# Side-chain swaps in an antibody Fv designed against ArdR

The target was the antirestriction protein ArdR from Pseudomonas.

Target sequence: MEQLIEALRATATKWRASNQEHPAGVVLVWEGEVYGWKNELRDPESERPGAYAVDMAGLVYMAEGGDDYNGAKAWVAVDPDAQ

Starting Fv, with VH and VL each numbered sequentially: VH: EVQLVESGGGLVQPGGSLRLSCAASGFLFWLIIMNWVRQAPGKGLEWVGEIKHEMLNYTTHYAESVKGRFTISRDDSKNSLYLQMNSLKTEDTAVYYCARLGRPPLKTYPPVDFGSPWGQGTTVTVSS VL: DIVMTQTPLSLSVTPGQPASISCKSSQSLALNEELTGLNWVLQKPGQSPQRLIYEVSNRSSGVPDRFSGSGSGTDFTLKISRVEAEDVGVYYCMQVYEGYTFGQGTKLEIK

Backbone model:
């Protein structure tokens, strides 16, 4: 999990450096690529299960539950200490 | 830059087994949902199956034509994708490709191409 | 299972003339109001498939601007404004909405 979180934080930080008009909120990442931004962590049903969100503090969330068709059911924090 | 290289094809008798490999480079393989696609001689493209990444528990899905006989696995430390083919039939004769087929998340801005270049494929021939 | 139907299955075109390929799905491929799970793939003779169009209308890297995609819901079209000899091959539409299904392919030949 540490390697995943570090990669996602690096990706989000790089994107924010080039997109300073979005100084807060969450950066949305799919398969290692930024695909969007939201002003806050919300609307998990608008995202595919397995999408990531990275906030300004570097906290990482994954869209969990649901399906690829109807979207996810929740944003769940990714625990850096989990296996 | 992005490359996918399939290997392990060959001639095998009906009922036999064969294991295909796919070596990936140029992207963070361990974040990617990967697919196998095949093409029988003179026929169109047919999806074989997918394997998701670690955070989605490596969940797999298969085409009905191969369920129970084929198993997809991956080794993220080696950037490698595998297809174990058992109980092979003559209709499994095809060129096999590994691919990142690029289903997008539910919303993108700007548009992002999540697909990858296709490899050369590896040929499996099942005959007596 | 989502069925993808291409027409025509074969197309013979004089160089410099336009070509149009239709792809219809058995159900809507709209993921939402802005996103539709349809791609196009080209396989040139003796070669592996190559990406052509993603998300209905976006050209993949290196694809000439004479290629364009359009459509929504269940009906999609690939157009080539002026066919060149290098465009010969088999064109497949592919749904990426739920699972992955290819159309039968449309073979493009030069007349």

All structures and effects on binding were computed rather than measured, reflecting how a structure prediction model judged each interface.

## 1. VH Arg100His + VH Leu106Asp

In the starting sequence, which served as the first working design, VH Arg100 formed a salt bridge with target Glu31, and VH Leu106 lay against target Ser46, Glu47 and Arg48. Computed binding went down with these swaps, and neither was kept. The variant could not be placed reliably on ArdR. Losing the salt bridge or bringing a carboxylate near target Glu47 could each have hurt.

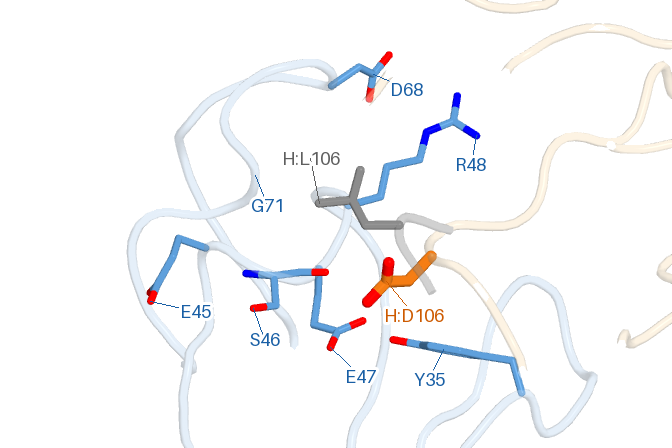
VH Leu106Asp, with the old side chain gray, the new one orange, and target residues including Ser46, Glu47 and Arg48 blue. Dashes in these pictures mark polar contacts in a single prediction; a bond that most other predictions lack is treated as absent in the text.

## 2. VH Pro104Gln + VH Pro105Tyr

VH Pro104 only grazed target Arg48, whereas VH Pro105 rested on target Trp30 and Tyr35. Replacing both was computed to be strongly unfavorable, so the prolines stayed. No dependable binding geometry emerged. Proline restricts the backbone, and removing two may have loosened the CDR-H3 loop.

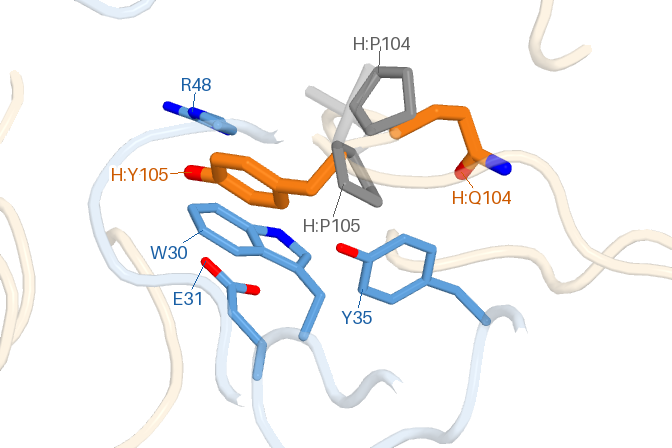
VH Pro104Gln + VH Pro105Tyr laid onto the working design's pose, beside target Trp30, Tyr35 and Arg48.

## 3. VH Leu31Lys + VH Arg103Leu

VH Leu31 touched target Glu31. VH Arg103 contacted target Asp68 and Arg48, making a backbone hydrogen bond to the latter despite their like charges. Computed binding fell sharply, and the pair was dropped. With the pose uncertain, the cause was too, but any relief of charge repulsion apparently failed to offset the costs.

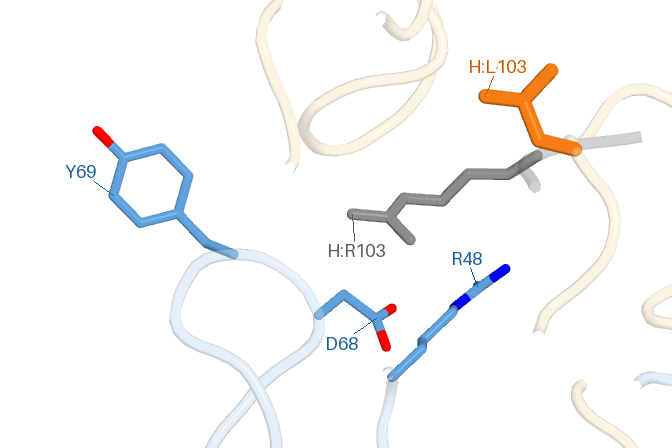
VH Arg103Leu laid onto the working design's pose, near target Arg48, Asp68 and Tyr69.

## 4. VH Leu31Ala + VH Met55Ile

These swaps shortened the leucine beside target Glu31 and replaced a methionine that reached target Met1, Leu4, Met62 and Val78. The result was a large drop in computed binding, leaving the working design unchanged. The new contacts could not be trusted. Alanine may have offered too little surface, or branched isoleucine may have fitted poorly where flexible methionine had been.

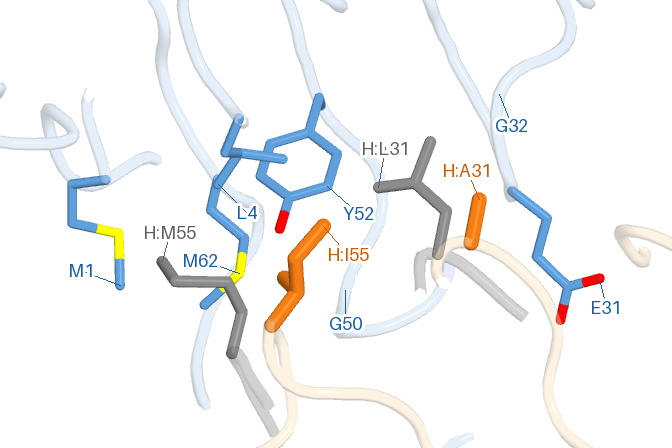
VH Leu31Ala + VH Met55Ile overlaid on the working design's pose, with target Met1, Leu4, Glu31 and Met62.

## 5. VH Pro105Leu + VH Leu106Pro

Here two neighbors traded places: the proline on target Trp30 and Tyr35, and the leucine along target Ser46 to Arg48. The exchange was computed to be unfavorable and was discarded. It yielded no clear pose. Since composition was unchanged, the position of the rigid proline or the protruding leucine probably mattered.

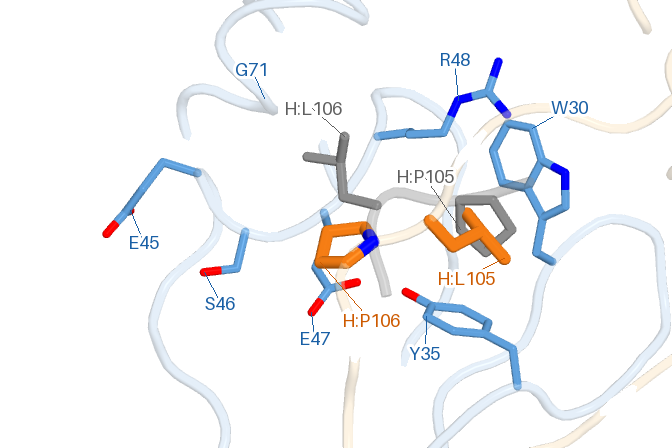
VH Pro105Leu + VH Leu106Pro with target Trp30, Tyr35 and Ser46 to Arg48.

## 6. VH Pro105Tyr + VL Tyr97Leu

Both original residues leaned on aromatic rings, VH Pro105 on target Trp30 and Tyr35, and VL Tyr97 on target Tyr69. Computed binding went down steeply, and neither swap was retained. The complex was again poorly defined. A second large loss involving VH Pro105Tyr suggested that tyrosine was too bulky there, although it was not tested alone.

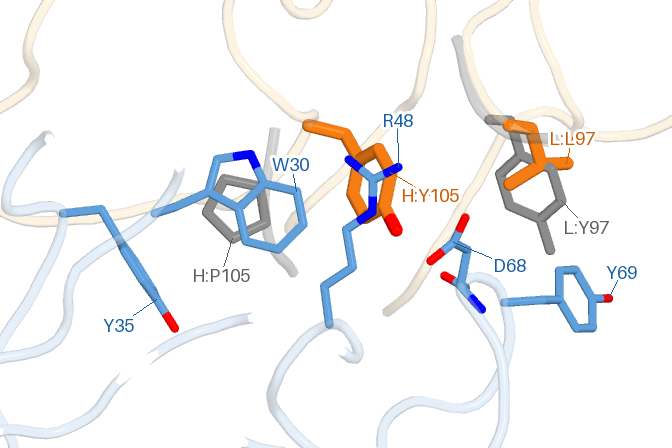
VH Pro105Tyr + VL Tyr97Leu superimposed on the working design's pose, near target Trp30, Tyr35 and Tyr69.

## 7. VH Arg103Ser + VL Leu31Phe

VH Arg103 lay against target Arg48 and Asp68, while VL Leu31 had no consistent partner. This variant was computed to be much less favorable and was set aside. It had no reliable pose, but together with variant 3 it hinted that the arginine's reach or charge suited the area around target Asp68.

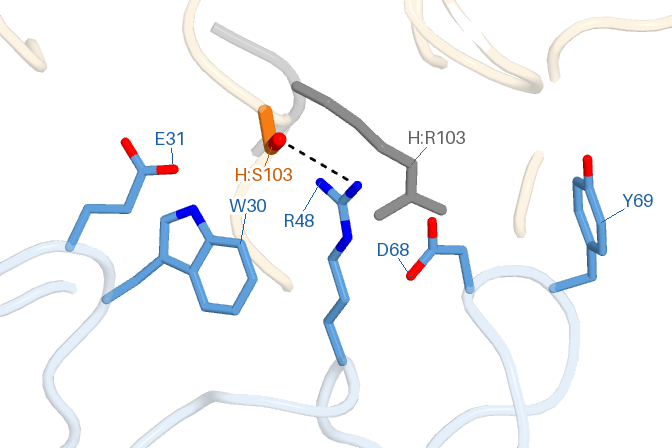
VH Arg103Ser with target Trp30, Arg48, Asp68 and Tyr69.

## 8. VH Met55Gly + VH Pro110Ile

One swap removed the side chain touching target Met1, Leu4, Met62 and Val78; the other replaced a proline with no lasting target contact. Computed binding went up, and both entered the working design.

VH Gly55 only brushed target Tyr52 and Met62, but VH Ile110 settled against target Val34 and Tyr35 and hydrogen-bonded to Tyr35, backbone to backbone. Unlike proline, isoleucine has a backbone NH and favors extended strands, which plausibly helped it pair with this target strand. VH Leu31 also gained contact with target Leu8 and Gly32, so the benefit may have been spread out.

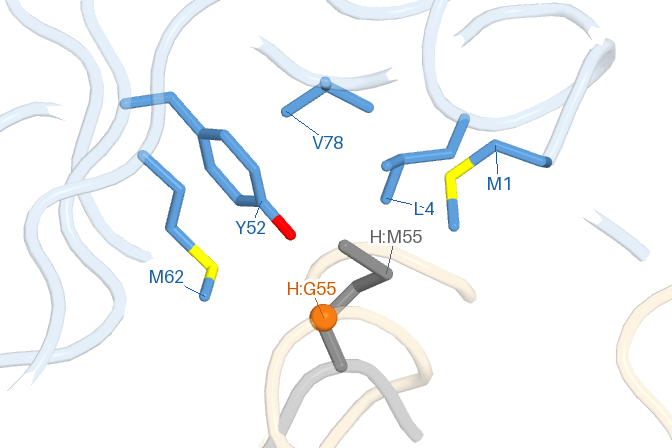
VH Met55Gly with target Met1, Leu4, Tyr52, Met62 and Val78.

## 9. VH Lys107Ile + VH Ile110Val

VH Lys107 skimmed target Tyr35 and Ser46, and the new VH Ile110 covered target Val34 and Tyr35. Swapping them lowered computed binding, so both stayed. In the variant, VH Ile107 contacted target Ser46, while VH Val110 kept the backbone bond but lost target Val34. Valine is one carbon smaller, and thinner packing may have contributed, as may the lost contact between VH Tyr109 and target Lys38.

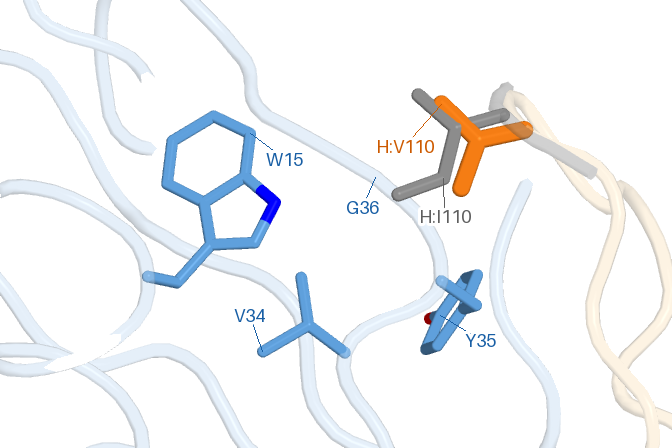
VH Ile110Val with target Trp15, Val34, Tyr35 and Gly36.

## 10. VH Leu31Arg + VL Tyr97Val

By now VH Leu31 sat among target Leu4, Leu8 and Gly32, and VL Tyr97 held target Tyr69 through packing and a backbone hydrogen bond. The pair was computed to be highly unfavorable and was not adopted. No trustworthy pose resulted, though pushing a charged arginine against the target's helical leucines would likely be costly.

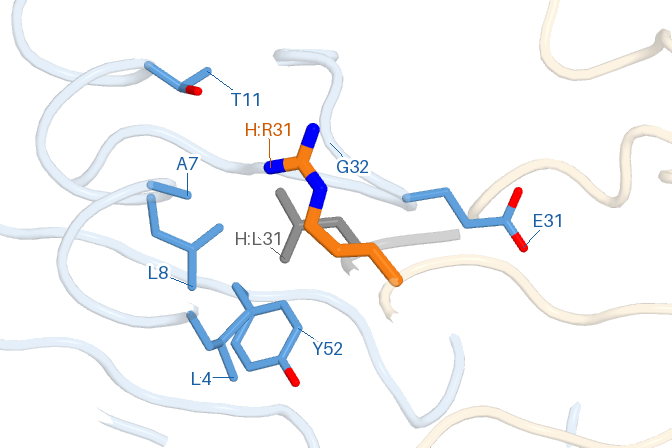
VH Leu31Arg with target Leu4, Ala7, Leu8 and Gly32.

## 11. VH Leu31Val + VH Thr108Tyr

The same leucine, on target Leu4, Leu8 and Gly32, was changed along with a threonine in marginal contact with target Tyr35. Computed binding held about level, and the working design stood. VH Val31 retained only target Leu4, and VH Tyr108 found no stable partner. Valine may have preserved enough hydrophobic surface where lysine, alanine and arginine had not, though each came with a different second swap.

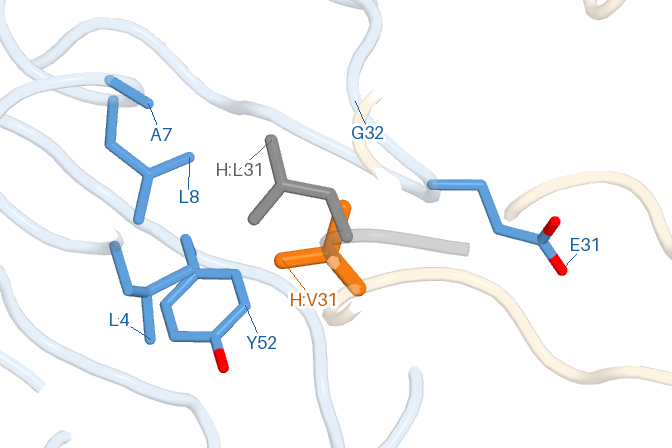
VH Leu31Val with target Leu4, Leu8 and Gly32.

## 12. VH Gly102Lys + VH Tyr109Pro

VH Gly102 made no regular target contact. VH Tyr109 touched target Leu28, Tyr35, Gly36, Lys38 and Glu47, hydrogen-bonding to Glu47 and pairing backbones with Tyr35. Computed binding dropped heavily, and the variant was abandoned. Its placement was uncertain, but proline lacks both the aromatic ring and the backbone NH, so it probably disrupted the strand pairing. Lysine could also have strained the loop.

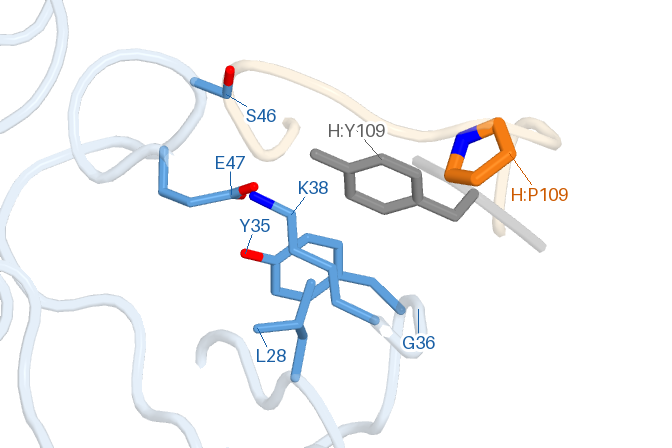
VH Tyr109Pro with target Leu28, Tyr35, Lys38 and Glu47.

## 13. VH Glu54Asp + VH Phe114Thr

VH Glu54 reached target Met1, and VH Phe114 lay over target Trp30 and Glu33. Shrinking both was computed to be very unfavorable, and neither change went forward. VH Asp54 no longer held the target, VH Thr114 touched target Glu31 instead, and other VH residues lost contacts with target Val34, Gly50 and Tyr52. The larger side chains may have helped seat the surrounding loops.

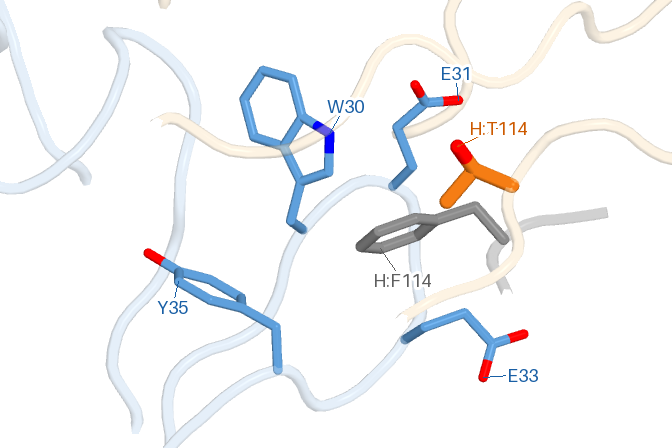
VH Phe114Thr with target Trp30, Glu31, Glu33 and Tyr35.

## 14. VH Tyr109Asp + VH Phe114Tyr

This variant replaced the tyrosine lying along target Tyr35, Gly36 and Lys38, and added a hydroxyl to the ring on target Trp30 and Glu33. Computed binding was essentially unchanged, and the swaps were not taken up.

The pose, however, shifted. VH Asp109 paired backbones with target Trp37, hydrogen-bonded to the backbone of target Asn39 and formed a salt bridge with target Arg42. VH Tyr114 scarcely reached target Glu33, and VH Leu31 left target Leu4 and Leu8. New polar contacts seemingly balanced the lost packing.

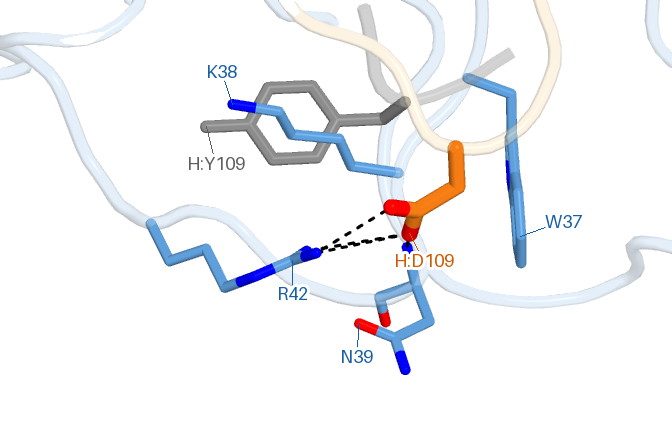
VH Tyr109Asp, with the old binder laid onto the new pose, beside target Trp37, Lys38, Asn39 and Arg42.

## 15. VH Trp30Ile + VL Glu98Lys

In the working design, VH Trp30 rested on target Gln3 and VL Glu98 on target Tyr69. Computed binding rose substantially, and both swaps were carried forward.

VH Ile30 touched target Leu4 as well as Gln3, while VL Lys98 remained on target Tyr69. VH Leu31 gained target Ala7, and VH His53 gained target Gly50. The smaller isoleucine may have fitted the helix more closely, and lysine may have suited the acidic neighborhood of target Asp68. Their contributions could not be separated.

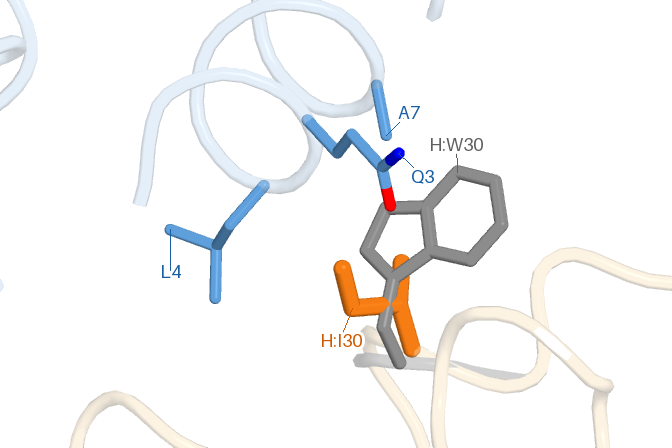
VH Trp30Ile with target Gln3, Leu4 and Ala7.

## 16. VH Leu106Tyr + VL Tyr97Gln

VH Leu106 still ran along target Ser46, Glu47 and Arg48, while VL Tyr97 now touched target Arg48 and Tyr69 only lightly. The combination was computed to be unfavorable and was left out. VH Tyr106 hydrogen-bonded to the backbone of target Tyr69 but gave up target Arg48, VL Gln97 had no steady partner, and VH Ile33 lost target Trp30. The added bond apparently did not repay the lost packing.

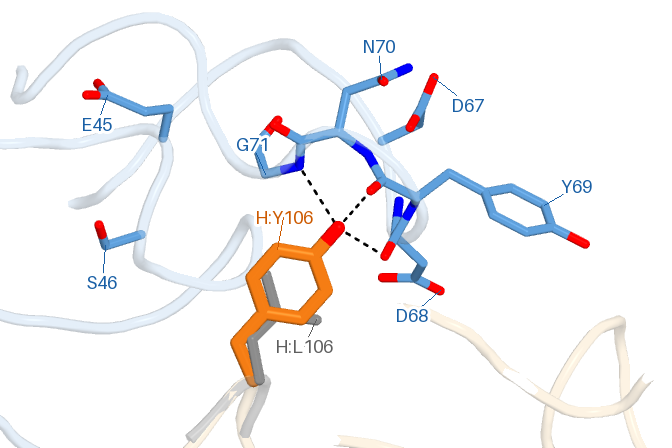
VH Leu106Tyr with target Ser46, Asp68 and Tyr69.

## 17. VH Ile32Ser + VL Gly37Leu

VH Ile32 lay against target Glu31, and VL Gly37 made no persistent target contact. These swaps were computed to be favorable and joined the working design.

VH Ser32 only grazed target Glu31, and VL Leu37 still lacked a partner. Elsewhere, VH Leu31 gained contact with target Glu31, while salt bridges from VH Arg100 to target Glu31 and from VH Arg103 to target Asp68 disappeared. The contacts did not explain the gain.

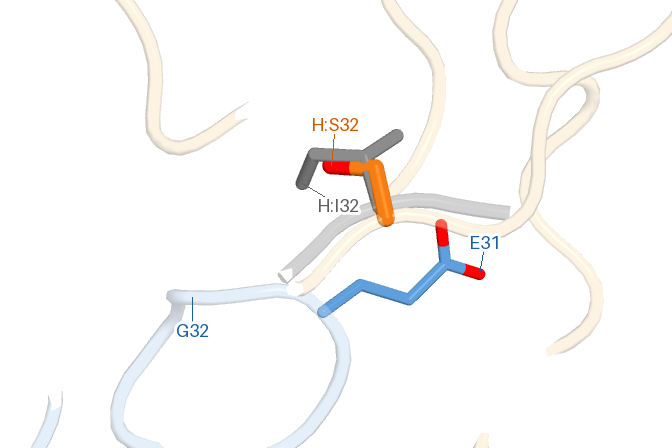
VH Ile32Ser with target Glu31 and Gly32.

## 18. VH Lys107Arg + VL Tyr97Leu

VH Lys107 contacted target Ser46, and VL Tyr97 again held target Tyr69 with a backbone hydrogen bond. Computed binding stayed about the same, so the working design was retained. VH Arg107 added a hydrogen bond to the backbone of target Ser46, and VL Leu97 preserved both the packing and the bond to target Tyr69. This tolerance pointed further toward VH Pro105Tyr as the problem in variant 6, although the background differed.

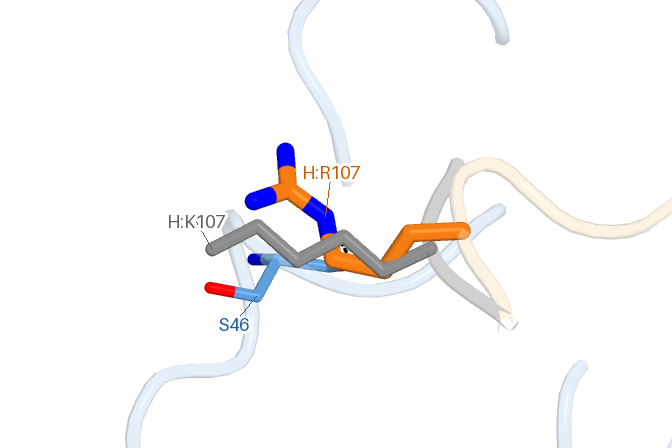
VH Lys107Arg with target Ser46.

## The final design and what ArdR wants from a binder

Variant 17 was the best overall, with computed binding far above the start and a confidently predicted interface. It carried VH Trp30Ile + VH Ile32Ser + VH Met55Gly + VH Pro110Ile + VL Gly37Leu + VL Glu98Lys.

Final sequence: VH: EVQLVESGGGLVQPGGSLRLSCAASGFLFILSIMNWVRQAPGKGLEWVGEIKHEGLNYTTHYAESVKGRFTISRDDSKNSLYLQMNSLKTEDTAVYYCARLGRPPLKTYIPVDFGSPWGQGTTVTVSS VL: DIVMTQTPLSLSVTPGQPASISCKSSQSLALNEELTLLNWVLQKPGQSPQRLIYEVSNRSSGVPDRFSGSGSGTDFTLKISRVEAEDVGVYYCMQVYKGYTFGQGTKLEIK

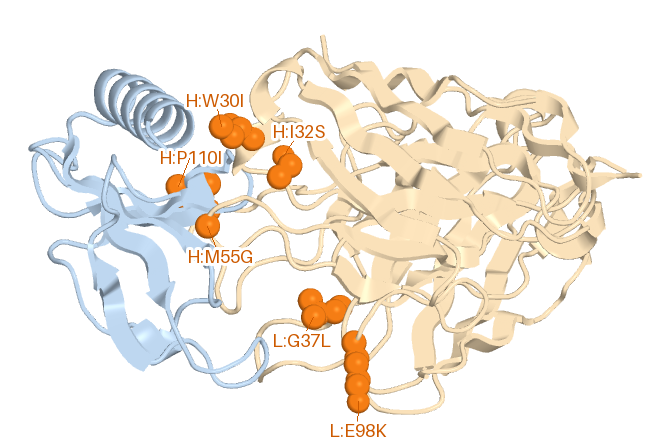
The final complex, with ArdR pale blue, the Fv pale orange, and side chains that differ from the start as orange spheres.

Because every swap came paired, preferences at single positions remained inferences. The predictions favored a CDR-H3 that paired backbones with target Tyr35 through VH Tyr109 and VH Ile110, while compact VH Pro105 and aromatic VH Phe114 covered target Trp30. They favored medium-sized aliphatic residues at VH 30 and 31 against the target's first helix, and retention of VH Arg100 near target Glu31 and Glu33, with VH Arg103 and VH Leu106 at target Arg48. Tyrosine or leucine at VL 97 served against target Tyr69, and VH 55 needed no side chain.

The predictions argued against proline at VH 109, positive charge or alanine at VH 31, bulky residues at VH 105, a small residue at VH 114, and the tested replacements of VH Arg103 and VH Leu106. Overall, they favored backbone pairing supported by close hydrophobic packing over extra side-chain hydrogen bonds.